Target, aspartate 1-decarboxylase from Halobacteria: MKREMFHAKLHRARVTGADLDYEGSVTVGPELLRTAGIKEHERVQIVNVSNGERLETYTIEGDEGELCLNGAAARLAEVGDTVILIAYATYDDDEEPAPTVVHLDEANNVVSVD

Starting nanobody, numbered sequentially along the chain: QVKLQQSGGGLVQPGGSLRLSCAASESSFIVLYWGWYRQAPGNQRELVATILVKGRTDYADSVKGRFTISRDNAKNTVYLQMNNLEPGDTAVYYCNLGVLTSGGKYEDYWGQGTQVTVSS

Predicted complex (target, then binder):
Amino acid sequence: MKREMFHAKLHRARVTGADLDYEGSVTVGPELLRTAGIKEHERVQIVNVSNGERLETYTIEGDEGELCLNGAAARLAEVGDTVILIAYATYDDDEEPAPTVVHLDEANNVVSVD
Amino acid sequence: QVKLQQSGGGLVQPGGSLRLSCAASESSFIVLYWGWYRQAPGNQRELVATILVKGRTDYADSVKGRFTISRDNAKNTVYLQMNNLEPGDTAVYYCNLGVLTSGGKYEDYWGQGTQVTVSS
């Protein structure tokens, strides 16, 4: 039996941009994705701590430190908002998940990884 | 400035094995991840394998069960053990290292590439 489990997250990232006129996605610094083990185009959930909104989208690589919500997602956040970006993965019943938590400062620099 | 020294490539027959190595020139940083990528002529560079700071590994589907990423933190070295090689594995292989410097700044480095050729 397979289960969808918490796999990785960017904890308390800051929104650096909101682009309503682009296709739906989230643009993320490649160093943030690589540190978390999240691929470009991977399906992710975004939880906005500042306003309580939740959405699903997919990742695109951007510039270092970037987290930009694009398309309809841009209506659910403002620049400066604090968000959590969460990736899930499918595990077999006999697998033990070992999720990666990337902790960020207010400028989206990596502070630590759990 | 960190430099990555790659070694271990070459020519091998199908079904053979090679072990790639990639060593960092210094260790005054915190490793966030190591990665191996490859690029065949006419193709985009593709991810082959990663190992994250806590030891979690991931592989491209095309190499699962045949390739193994590992590291030796004392030597600041990442390895890629490649078994049961196929002509489709022919490519230039690049190692990648992401770090936090002593000042807390993210930097990433790429090796110059190592040719792996699998021929009949």
């Amino acid at each position: 039996m397979k289960r969808e489990m918490f796999h990785a997250k960017l904890h308390r990232a800051r929104v650096t941009g909101a682009d309503l006129d682009y296709e739906g996605s989230v643009t993320v610094g490649p160093e943030l994705l690589r540190t978390a083990g999240i691929k470009e185009h991977e399906r992710v959930q975004i939880v906005n701590v500042s306003n309580g909104e939740r959405l699903e989208t997919y990742t695109i690589e951007g510039d270092e430190g970037e987290l930009c919500l694009n398309g309809a997602a841009a209506r659910l956040a403002e620049v400066g908002d604090t968000v959590i970006l969460i990736a899930y993965a499918t595990y077999d019943d006999d697998e033990e998940p070992a999720p990666t938590v990337v902790h960020l400062d207010e400028a989206n620099n990596v502070v630590s990884v759990d | 400035q960190v430099k990555l020294q790659q070694s271990g490539g070459g020519l091998v027959q199908p079904g053979g094995s090679l072990r790639l190595s990639c060593a960092a020139s210094e260790s005054s940083f915190i490793v966030l991840y190591w990665g191996w990528y490859r690029q065949a002529p006419g193709n985009q560079r593709e991810l082959v394998a990663t190992i994250l700071v806590k030891g979690r590994t991931d592989y491209a589907d095309s190499v699962k069960g045949r390739f193994t990423i590992s590291r030796d933190n004392a030597k600041n070295t990442v390895y890629l053990q490649m078994n049961n090689l196929e002509p489709g594995d022919t490519a230039v292989y690049y190692c990648n290292l992401g770090v936090l410097t002593s000042g807390g700044k993210y930097e990433d480095y790429w090796g110059q590439g190592t040719q792996v050729t699998v021929s009949s």

All structures and binding outcomes here were computed, not measured.

## Mutant 1: I30E and Y106V

In the starting binder, Ile30 of CDR1 had no steady target contact, and Tyr106 of CDR3 rested against target Glu31. With I30E and Y106V together, predicted binding improved, and this mutant became the incumbent.

Val106 touched target Glu31 and Val110, while Glu30 found no steady partner. Binder Tyr37 gained a hydrogen bond to target Arg34, and binder Arg56 reached target Gly37 and Ala98. Valine plausibly suited nonpolar Val110, but neither replacement was tested alone.

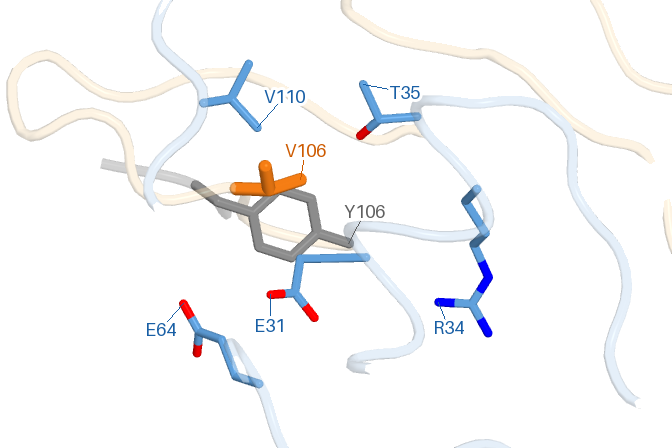
Y106V near target Glu31, Arg34, Thr35 and Val110, with the old side chain gray, the new one orange and target residues blue. These views use one predicted model apiece and draw its polar contacts as dashes; some don't hold up in repeat predictions, and the text doesn't count them.

## Mutant 2: R56W

Binder Arg56 in CDR2 hydrogen-bonded to the target backbone at His7, Ala36 and Gly37, made further hydrogen bonds to His7 and Thr100, and lay against His7 and Ala98. The binder bearing R56W was predicted to stick far worse than the incumbent.

Trp56 kept only the packing against His7, and a new salt bridge from binder Asp58 to target Lys39 did not compensate. An indole, with one hydrogen-bond donor, probably could not sustain arginine's network.

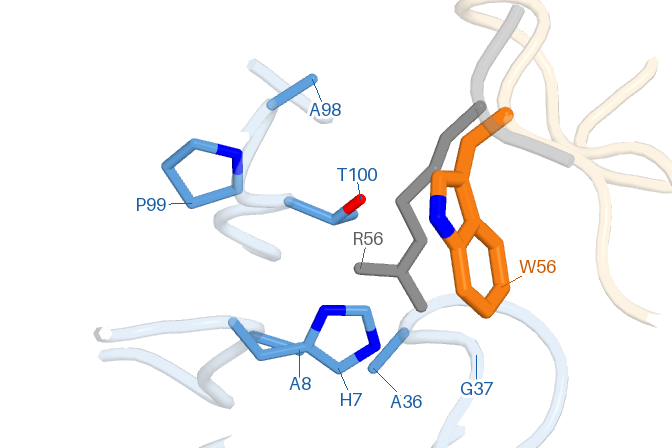
R56W among target His7, Ala36, Gly37, Ala98 and Thr100.

## Mutant 3: D108P

Binder Asp108 in CDR3 formed a salt bridge with target Arg34. Against the incumbent, D108P won on predicted binding and was carried forward.

Pro108 gave up the bridge and settled against target Glu31. Binder Tyr33 left target Thr35 and hydrogen-bonded to Glu31, while the backbone of binder Gly103 bonded to target Asn109. Proline's compact, rigid ring may have held CDR3 in a shape that favored these bonds.

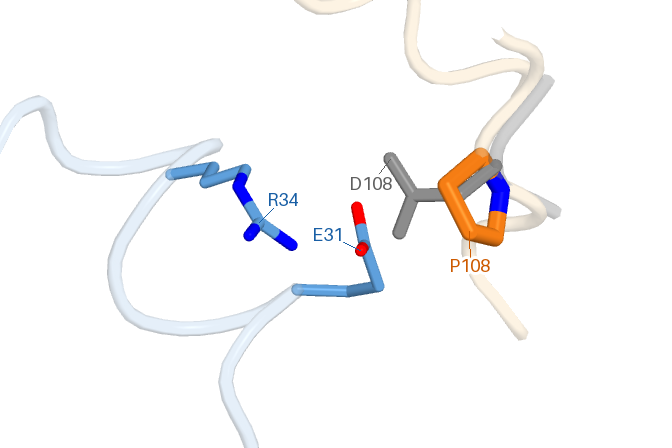
D108P beside target Glu31 and Arg34.

## Mutant 4: V106R

Binder Val106 sat against target Glu31 and Val110. The V106R mutant's computed affinity sank far below the incumbent's.

Arg106 only grazed target Glu31 and Glu64, forming no salt bridge despite the opposite charges. The backbone hydrogen bond between binder Gly104 and target Val110 also disappeared. Nonpolar packing seemed to matter more here than charge.

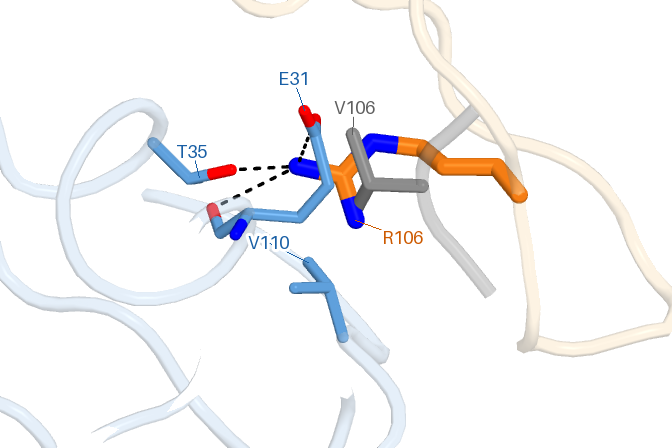
V106R near target Glu31, Thr35 and Val110.

## Mutant 5: P108Y

Binder Pro108 leaned on target Glu31. Carrying P108Y, the binder was expected to bind much less readily than the incumbent.

Tyr108 still touched Glu31, but the hydrogen bonds from binder Tyr33 and Gly103 that had arrived with proline were lost. This suggested that proline contributed more through loop shape than through its own contact.

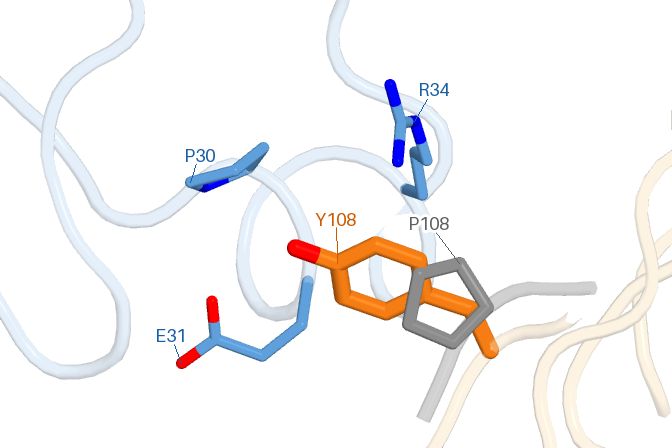
P108Y beside target Pro30, Glu31 and Arg34.

## Mutant 6: D58S

Binder Asp58 in CDR2 only brushed target His7 and Gly37. With D58S, modelled binding deteriorated sharply versus the incumbent.

Ser58 made no steady contact. Binder Tyr37 lost its bond to target Arg34, binder Leu47 left target Lys39, and binder Arg56 lost its bond to target Gly37. Aspartate's own contacts did not explain the drop; it may have helped position neighbors such as Arg56.

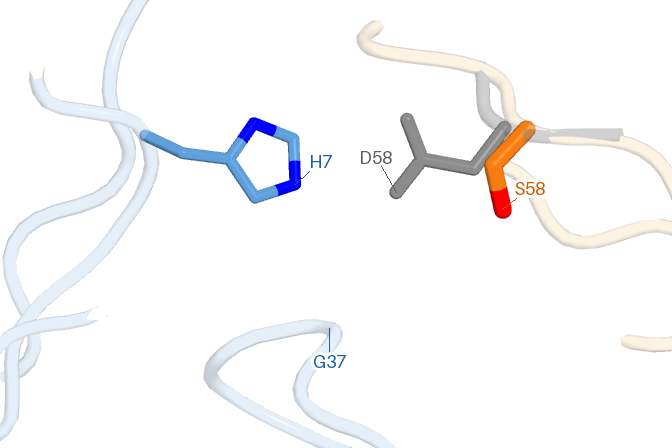
D58S near target His7 and Gly37.

## Mutant 7: L52S

Binder Leu52 in CDR2 nestled against target Gly37 and Thr100. The binder bearing L52S was predicted to hold the target far more weakly than the incumbent.

The nanobody adopted a different pose, with Ser52 hydrogen-bonded to target Glu64. Leucine's nonpolar bulk had probably helped seat CDR2 in a way that a small polar residue could not.

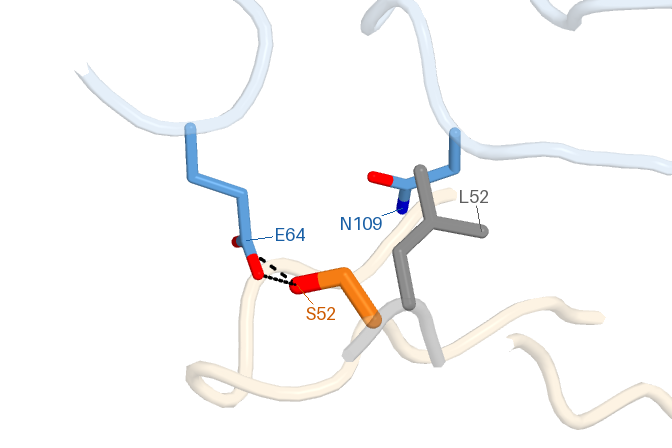
L52S near target Glu64 and Asn109, with the old binder laid onto the new pose.

## Mutant 8: P108R

Arginine replaced binder Pro108, whose ring touched the acidic target Glu31. Against the incumbent, P108R lost heavily on predicted binding.

The mutant could not be placed reliably on the target, so no contacts could explain the result. Losing proline's restraint may have outweighed any charge attraction.

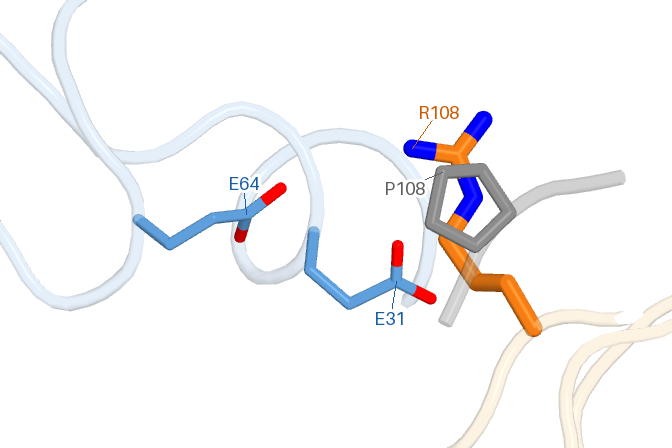
P108R with target Glu31 and Glu64.

## Mutant 9: V53S

Binder Val53 in CDR2 made a nonpolar contact with target Val113. The V53S mutant's predicted affinity fell below the incumbent's.

Ser53 scarcely reached Val113, and binder Leu47 came away from target Lys39. Serine was probably too small and polar to replace the valine-to-valine packing.

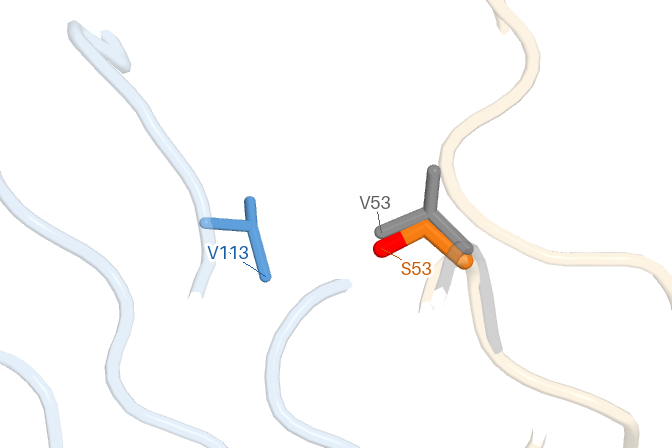
V53S beside target Val113.

## Mutant 10: Y33Q

Binder Tyr33 in CDR1 hydrogen-bonded to target Glu31 and lay against target Arg34. With Y33Q in place, the binder was expected to bind less readily than the incumbent.

Gln33 kept the Arg34 contact but not the hydrogen bond, and binder Leu32 picked up target Val113. Glutamine can donate hydrogen bonds, but it apparently lacked tyrosine's reach.

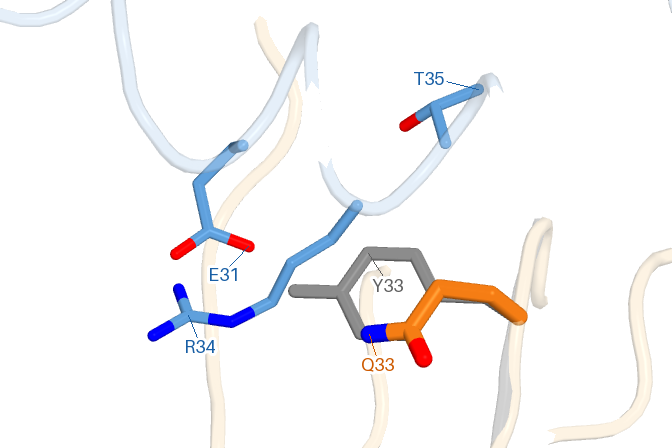
Y33Q beside target Glu31, Arg34 and Thr35.

## Mutant 11: G103S

Binder Gly103 in CDR3 hydrogen-bonded through its backbone to target Asn109. With G103S, predicted binding held about steady, and the incumbent was retained.

Ser103 made the same bond. Because that contact used the main chain, a small added side chain probably made little difference.

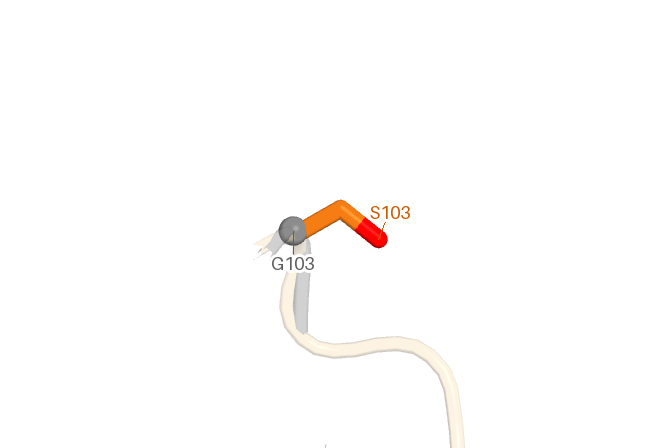
G103S, with no target residue close enough to be drawn.

## Mutant 12: Y33W

Tryptophan replaced binder Tyr33, the partner of target Glu31 and Arg34. The binder bearing Y33W was modelled as sticking far worse than the incumbent.

Trp33 lay against target Arg34 and Thr35 without bonding to Glu31, and binder Leu47 lost target Lys39. A larger ring seemed a poor substitute for a well-placed hydroxyl.

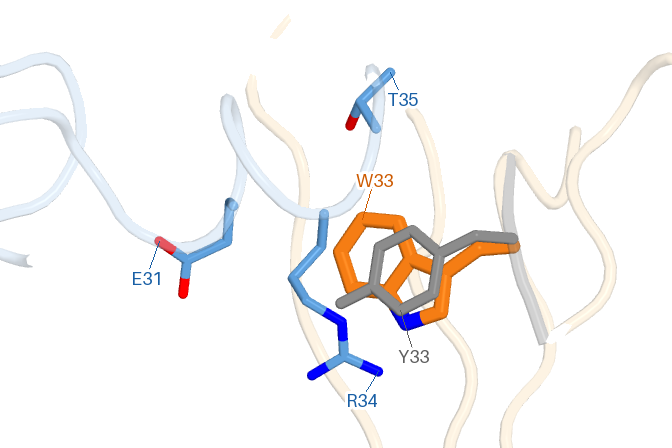
Y33W beside target Glu31, Arg34 and Thr35.

## Mutant 13: P108L

Leucine replaced binder Pro108, which rested on target Glu31. Against the incumbent, P108L lost by a wide margin on computed binding.

No dependable pose emerged, leaving the new contacts unknown. Leucine is nonpolar but does not lock the backbone, so hydrophobicity alone was unlikely to explain proline's benefit.

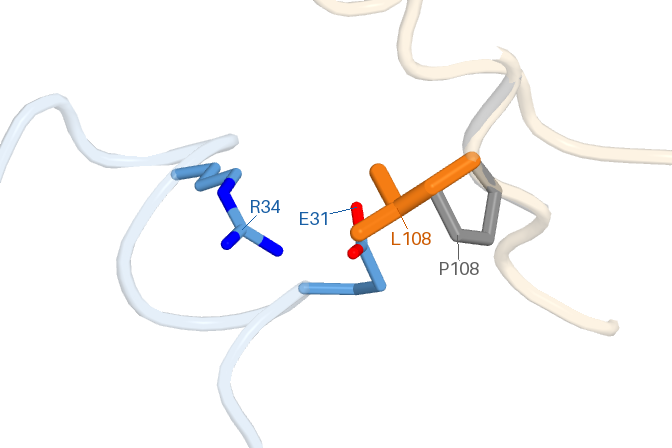
P108L laid onto the earlier design's pose, near target Glu31 and Arg34.

## Mutant 14: P108H

Histidine took the place of binder Pro108, next to target Glu31. The P108H mutant's predicted affinity dropped far below the incumbent's.

His108 both touched and hydrogen-bonded to Glu31, yet binder Leu32, Tyr37 and Leu47 lost their respective contacts with target Thr35, Arg34 and Lys39. The local bond apparently came at the expense of the wider fit.

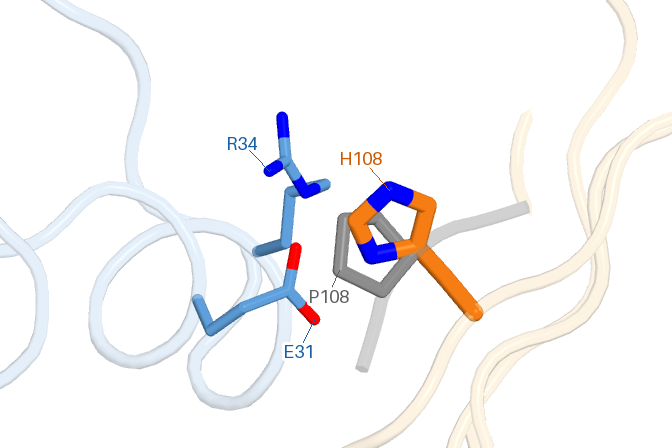
P108H beside target Glu31 and Arg34.

## Mutant 15: V106N

Binder Val106 spanned target Glu31 and Val110. Carrying V106N, the binder was predicted to bind much less readily than the incumbent.

Asn106 kept only Val110. Binder Leu32 and Tyr33 gained packing, but binder Tyr37, Leu47 and Arg56 each lost a contact. Asparagine is close to valine in size, so polarity or shape was the likelier problem.

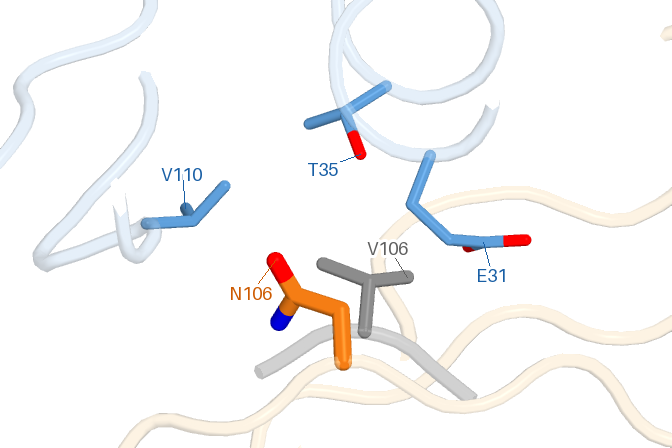
V106N near target Glu31, Thr35 and Val110.

## Mutant 16: Y33F

Binder Tyr33, which bonded to target Glu31 and touched target Arg34, had only its hydroxyl removed. With Y33F, computed binding deteriorated greatly versus the incumbent.

The pose shifted, Phe33 had no steady contact, and binder Gly103 lost its bond to target Asn109. The hydroxyl had probably helped anchor the binder's orientation.

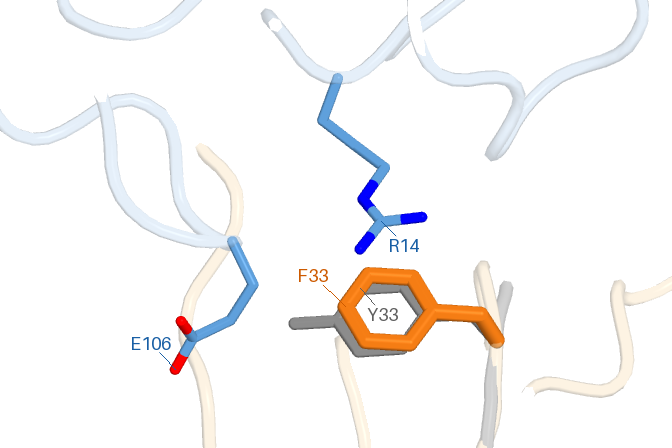
Y33F with target Arg14 and Glu106, the old binder laid onto the new pose.

## Mutant 17: R56S

Binder Arg56 engaged target His7, Ala36, Gly37, Ala98 and Thr100. The binder bearing R56S was predicted to stick less well than the incumbent.

Ser56 merely skimmed Ala98 and Thr100. Binder Asp58 again formed a salt bridge with target Lys39, while binder Tyr37 and Leu47 lost their contacts. Serine was presumably too short to rebuild the hydrogen bonds, though perhaps easier to accommodate than tryptophan.

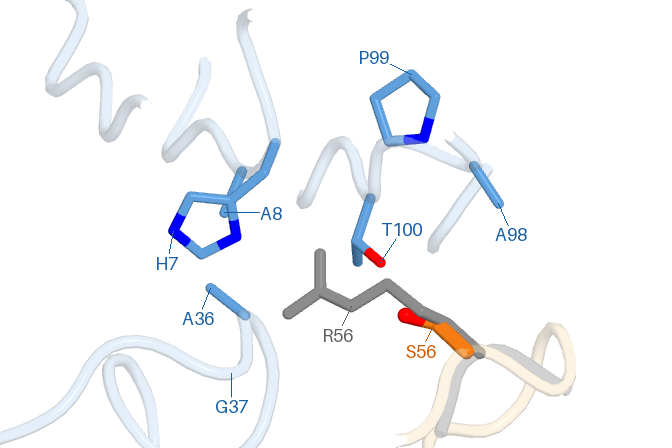
R56S among target His7, Ala36, Gly37, Ala98 and Thr100.

## Final design

The best design was mutant 3, which carried I30E, Y106V and D108P and was predicted to bind far better than the starting nanobody, with a confidently modelled interface.

Final sequence: QVKLQQSGGGLVQPGGSLRLSCAASESSFEVLYWGWYRQAPGNQRELVATILVKGRTDYADSVKGRFTISRDNAKNTVYLQMNNLEPGDTAVYYCNLGVLTSGGKVEPYWGQGTQVTVSS

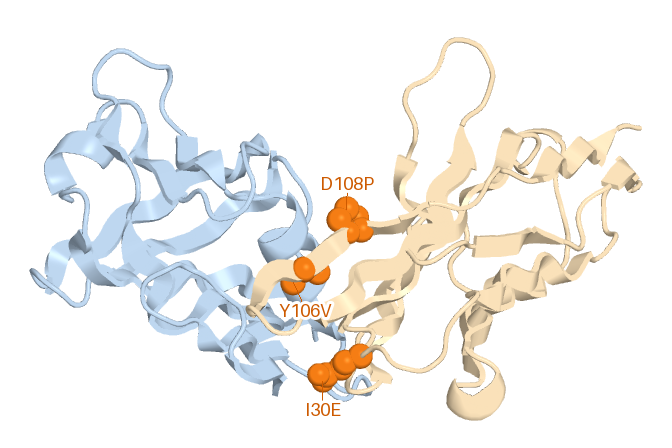
The final complex, with the target pale blue, the binder pale orange and the side chains from I30E, Y106V and D108P as orange spheres.

## What the predictions favored

In the binder's CDR2, the predictions favored Arg56, a long side chain able to donate hydrogen bonds around target His7, Ala36, Gly37 and Thr100. They preferred nonpolar Leu52 against target Gly37 and Thr100, and Val53 against target Val113. Binder Asp58 mattered despite its slight direct contact.

Along the target helix bearing Glu31 and Arg34, they favored binder Tyr33 with its hydroxyl, a rigid Pro108, and a nonpolar Val106 that also reached target Val110. Binder residues 103 to 105 added hydrogen bonds to target Asn109 and Val110, and position 103 tolerated serine. Framework Tyr37, Leu47 and Lys64 met target Arg34, Lys39 and Glu95, respectively, but were never varied.

The predictions argued against serine at binder positions 52, 53, 56 and 58, tryptophan at 33 or 56, glutamine or phenylalanine at 33, arginine or asparagine at 106, and larger side chains in place of Pro108. Placing arginine near target Glu31 lowered predicted binding at both positions tried, suggesting that this surface rewarded shape and hydrogen-bond geometry over simple charge matching.